The target was a nicotinamide-nucleotide amidohydrolase family protein from Streptomyces.

Target sequence: MTEAARVLALLAERGQTLAVAESLTGGLVAAELTGVPGASASFRGSVTAYATALKHELLGVDEALLAERGAVDPEVASQMAAGVRARLGADWGIATTGVAGPDPQDGQPVGTVYVAVAGPAGTVAGSAGEASPTGSPAGSRAGSPTGKVVPLRLNGDRGEIRRESVRIVLALLHGELSGNARAQDTEQNGGN

Starting minibinder: DDDDDDIDYAVIRIIDPDGTEQIYIVRYNKSAEPIEENLVYYPDPTPEQRERVLRALREELRRQ

In silico complex, binder last:
Amino acid sequence: MTEAARVLALLAERGQTLAVAESLTGGLVAAELTGVPGASASFRGSVTAYATALKHELLGVDEALLAERGAVDPEVASQMAAGVRARLGADWGIATTGVAGPDPQDGQPVGTVYVAVAGPAGTVAGSAGEASPTGSPAGSRAGSPTGKVVPLRLNGDRGEIRRESVRIVLALLHGELSGNARAQDTEQNGGN
Amino acid sequence: DDDDDDIDYAVIRIIDPDGTEQIYIVRYNKSAEPIEENLVYYPDPTPEQRERVLRALREELRRQ
Repeated sequence: MTEAARVLALLAERGQTLAVAESLTGGLVAAELTGVPGASASFRGSVTAYATALKHELLGVDEALLAERGAVDPEVASQMAAGVRARLGADWGIATTGVAGPDPQDGQPVGTVYVAVAGPAGTVAGSAGEASPTGSPAGSRAGSPTGKVVPLRLNGDRGEIRRESVRIVLALLHGELSGNARAQDTEQNGGN
Repeated sequence: DDDDDDIDYAVIRIIDPDGTEQIYIVRYNKSAEPIEENLVYYPDPTPEQRERVLRALREELRRQ
């Protein structure tokens, strides 16, 4: 079973939706997801914000940040994920930005990639229900969605870097959807 | 692709003593021993964090 299939199965089980923002991967994340039968139950759509300015115009990434640090930046990736989540009205957003090559970009060497996930506000696993203790309406937690960014230094040619970025962003999302049950401090077995 | 279908990824969360959460993604081969030379980490952990990440990875793999 592919990572895309695992992600979509978990999203369907949770009744949640996904939006995707892509740069270096150029639509490959969306293609991987839509290749799974039944993806439309959870996948809402994607934005390929390939030109740097479109990250601001389409996804609301801070314009000063883009001018200062360029498109290949962990905070840019984080804002892309949050922006596509909000714009497409999804529960989850994921993003990829980076340098597939053959030339460096934004002062970053080939293989520099950031993948990001933005989920429902910091109560993802235990907070989905309005009937939960204290409730967690979006208004009371506006501006604090769950967000993670992972920096990558990938090897290989342009195609390999793009494909690996797809696998890793989907693995990151898969971990957010399932890993909460098993994510622990390394001292879990009585440590040394 | 030309890599074995045995490549998979594990997402490892480490909570530091100060409460900070760090996320590592570890690329591994399901047919190989999970030793340092067979793993790729995203991002690379510090030497101190590396043993914590590896221990957590091995525990996660036992559950599979």

All structures and effects here came from comparing computed predictions, and none was measured.

## Design 1

R13S+I15F+I23Y+Y42Q was expected to weaken binding greatly relative to the starting binder, the first baseline. The binder's Y42 had rested against the target's hydrophobic L152, L154 and I168. Glutamine kept L152 and hydrogen-bonded to the target's R153 backbone, but left the rest of that patch. S13 gave up a salt bridge to target E176, F15 reached target R182, and Y23 stayed against target K148. Lost hydrophobic packing plausibly contributed, though no change was isolated.

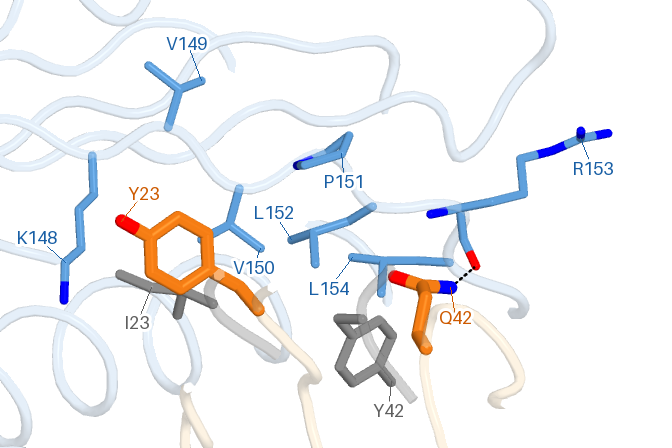
Y42Q and I23Y, with old side chains gray, new ones orange and target residues K148 to L154 blue. Here and below, any dashes link polar atoms that lie close in one sampled model; the text counts only contacts that most of the models share.

## Design 2

D1R+R13E+Y42V+R52H rendered the binder far less potent in the prediction, which could not place it reliably. Of the replaced residues, only R13 and Y42 had steadily touched the target. Valine may have been too short to stand in for the tyrosine ring.

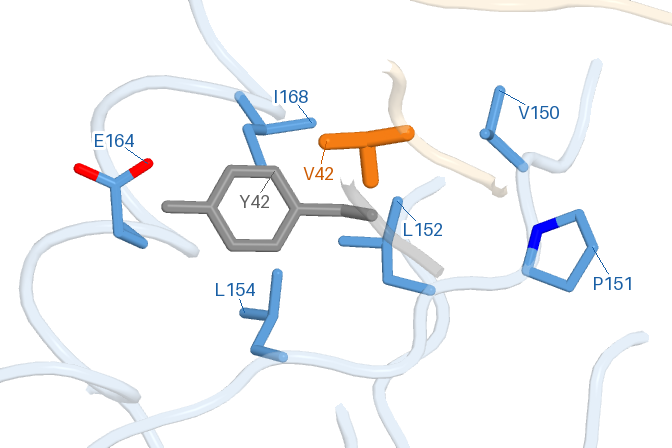
Y42V beside target L152, L154 and I168.

## Design 3

Carrying R13G+I14H+I15H+E21D, the modelled complex appeared less stable than the baseline. Binder positions 13 and 21 lost their salt bridges to target E176 and K148, respectively, and neither histidine found a lasting contact. Aspartate has less reach than glutamate, and glycine may have loosened the binder's first strand.

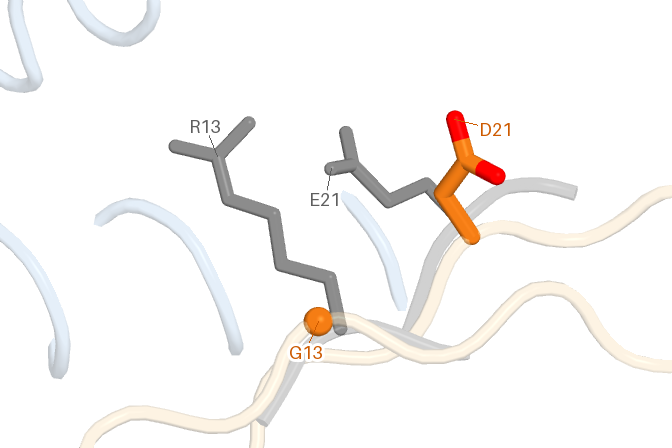
R13G and E21D, with the old binder laid onto the new pose.

## Design 4

Against the target, R55H made for an essentially unchanged binder in the prediction and was not kept. Neither side chain engaged the target from this site on the binder's second helix.

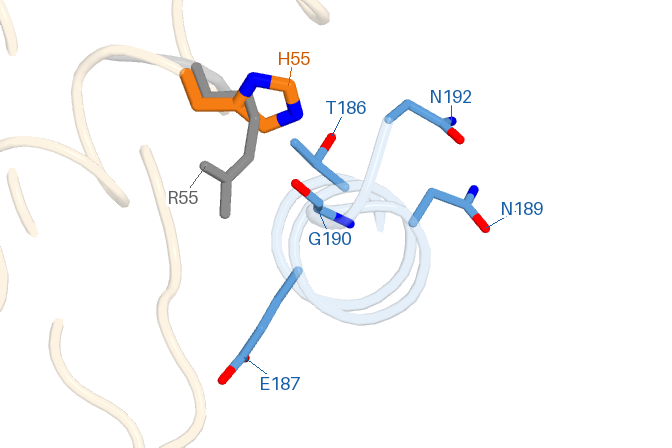
R55H with target T186, E187 and N189.

## Design 5

As a result of V11F+I23E+I25V+R55P, predicted affinity was lost. The binder's V11 had touched target G175, whereas phenylalanine lay against V150, A171 and L172. On the second strand, V25 traded target V150 and L172 for L152, and both E21 and E23 were parted from target K148. The bulky ring may have displaced that strand, and proline may have disturbed the second helix.

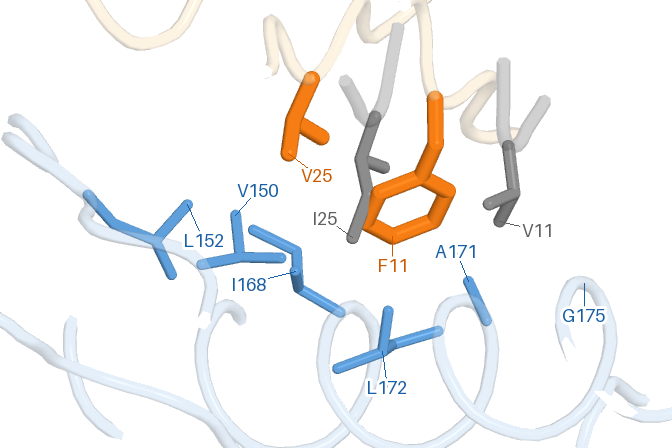
V11F and I25V among target V150, L152, A171 and L172.

## Design 6

I15R+R63W was expected to weaken binding. It removed a positive charge on the binder's second helix from near target R182, which should have eased repulsion, and neither new side chain held a contact. The pose shifted, but the contacts did not explain the loss.

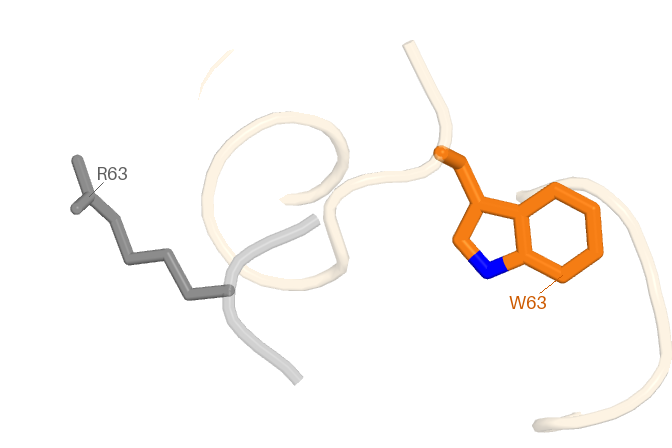
R63W, with the old binder laid onto the new pose.

## Design 7

D1A+E21Q+Y42R+R55K left the binder far less potent by prediction, with no dependable bound arrangement. E21Q removed the charge that had paired with target K148, while Y42R put a charge where the binder had met a hydrophobic patch. Either could have hurt.

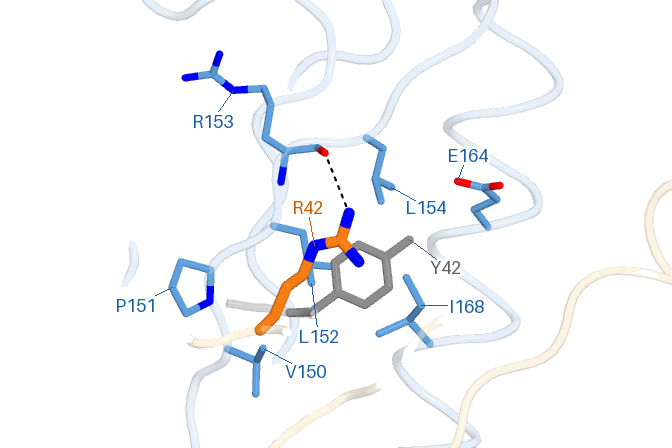
Y42R beside target L152, L154 and I168.

## Design 8

With I23T, the modelled complex appeared about as stable as the baseline, which remained the starting binder. On the second strand, threonine replaced packing against target K148 with a hydrogen bond to it, and binder E60 gained a hydrogen bond to target Q184. The polar contacts apparently offset the lost packing.

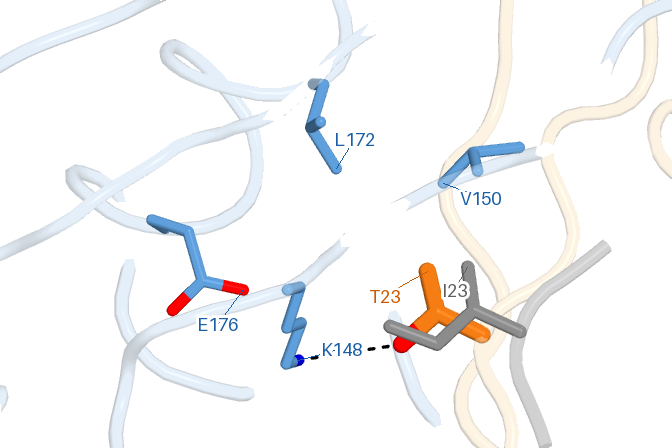
I23T with target K148, V150, L172 and E176.

## Design 9

V11A made for a better predicted binder and became the baseline. From the first strand, valine had pressed on G175 in the target's helix, while alanine only grazed A171 and G175. The pose shifted, and binder I25 gained contact with target A171. The smaller side chain probably let the binder's sheet settle more comfortably on the helix.

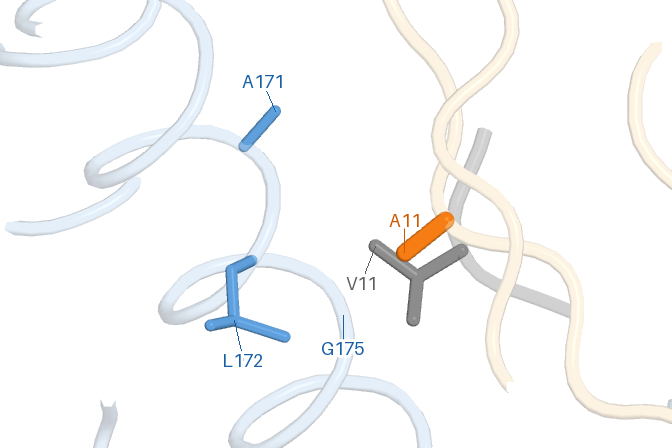
V11A facing target A171, L172 and G175.

## Design 10

With I25V, predicted affinity was neither clearly gained nor lost, and isoleucine stayed. It had reached from the second strand to target I168, A171 and L172, whereas valine kept only I168. The contacts did not explain why this cost so little.

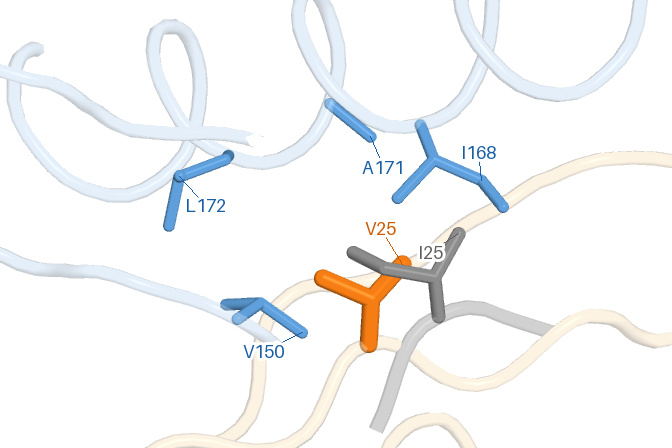
I25V with target V150, I168, A171 and L172.

## Design 11

D8Y+A11G+Y42E+R52K was expected to weaken binding severely, and no trustworthy pose emerged. D8Y removed the binder's salt-bridge partner for target R6. Y42E placed an acid where tyrosine had covered the hydrophobic patch and hydrogen-bonded to target E164, so poor packing and repulsion were both plausible. Glycine may also have destabilized the first strand.

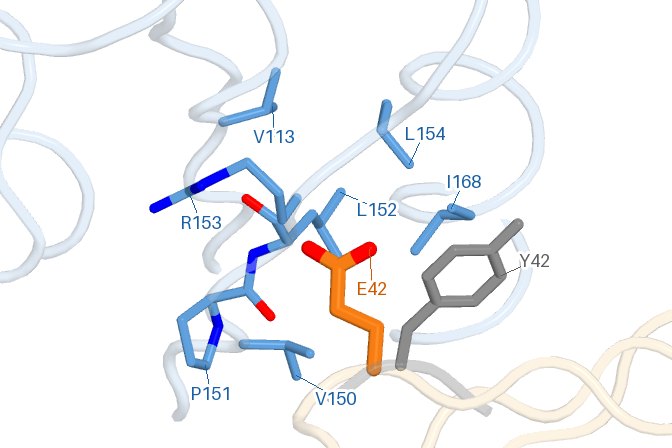
Y42E laid onto the earlier design's pose, near target L152, L154 and I168.

## Design 12

R27E rendered the binder much less potent in the prediction. On the second strand, R27 had formed a salt bridge with target E164. Glutamate instead paired with target K148, in a different pose. Reversing the charge probably turned an anchoring attraction into repulsion, for which the new pairing did not compensate.

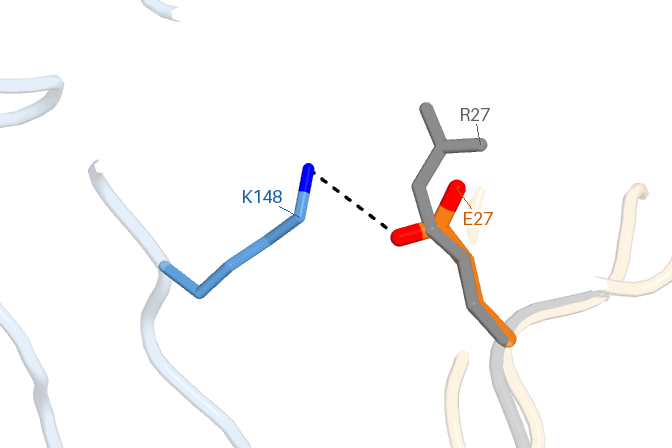
R27E and target K148, with the old binder laid onto the new pose.

## Design 13

Carrying R13E+I15T, the modelled complex appeared more stable than the baseline, and both changes were kept alongside V11A. The binder's R13 had held no consistent contact in that baseline, but glutamate formed a salt bridge with target K148 and leaned on N180. Position 15 had no steady partner before or after, so charge matching was the likelier cause, though it was not isolated. R13E had also been part of design 2, where its companions may have masked a benefit.

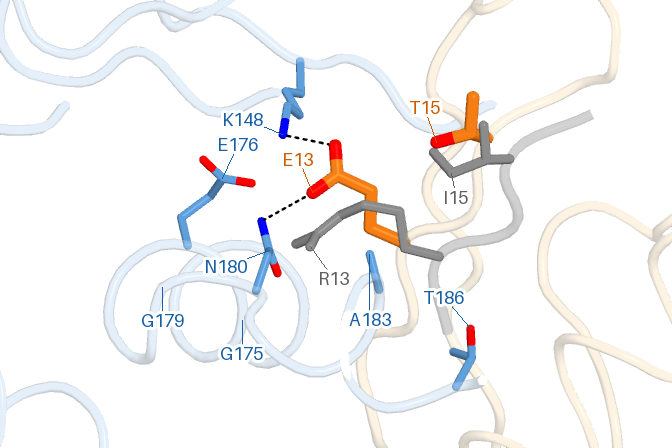
R13E and I15T with target K148, E176, N180 and A183.

## Design 14

Against the target, A10L+I14V+P17K+R52L made for a better predicted binder, and all were carried forward. None of these positions had been in steady contact. In the binder's loop, K17 now formed a salt bridge with target E187 and a backbone hydrogen bond with D185. From the second helix, L52 rested on target Q184 and D185, while L10 and V14 brushed target A181 and A183, respectively. Binder E13 also gained a salt bridge to target R182. Together, the changes seemed to extend the interface along the target's C-terminal stretch.

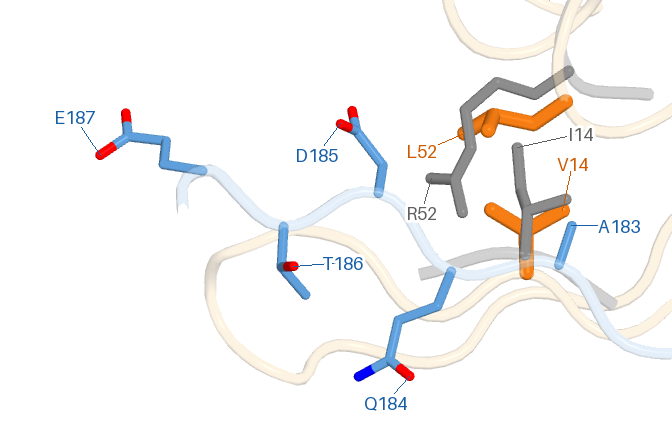
R52L and I14V beside target A183 to E187.

## Design 15

As a result of Y42H+E48R, computed affinity was about unchanged, and the baseline stood. Histidine held on to target L152 and I168 but lost L154 and the hydrogen bond to E164. On the binder's second helix, R48 turned a like-charge approach to target D185 into a salt bridge. The effects may have cancelled, or both may have been small.

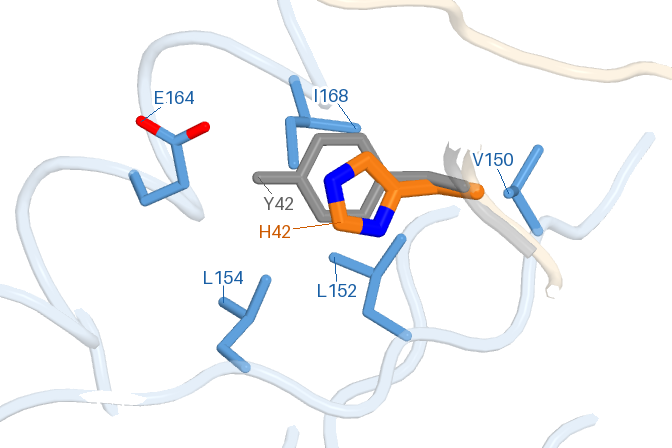
Y42H with target L152, L154, E164 and I168.

## What the predictions favored

The best was design 14, which carried A10L+V11A+R13E+I14V+I15T+P17K+R52L and was predicted to bind far better than the starting binder.

Final sequence: DDDDDDIDYLAIEVTDKDGTEQIYIVRYNKSAEPIEENLVYYPDPTPEQRELVLRALREELRRQ

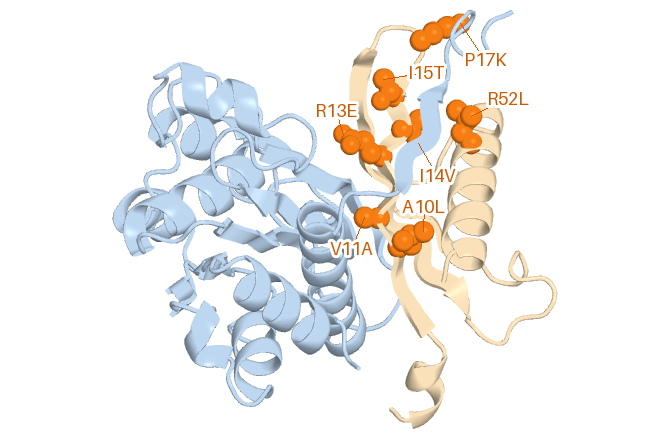
The final complex, with the target pale blue, the binder pale orange and side chains that differ from the start as orange spheres.

The predictions favored a binder that covered the target's hydrophobic surface around V150, L152, L154, I168, A171 and L172, using aromatic Y9 and Y42 and aliphatic I23 and I25. Threonine at 23 and valine at 25 were each tolerated. Position 11, facing the target's helix, did best with alanine.

Around this core, complementary charges were favored: binder D4 with target R167, D8 with R6, R27 with E164, E13 with K148 and R182, and K17 with E187. The best design also paired the backbone of its residues 11, 13, 15 and 17 with the target's strand from A181 to D185, with binder L52 packed alongside.

The clearest thing to avoid, by prediction, was an acid at binder position 27. Every design with glutamine, valine, arginine or glutamate at 42 also fared far worse, while the one with histidine held level. Each included other changes, but the pattern suggested keeping an aromatic ring there.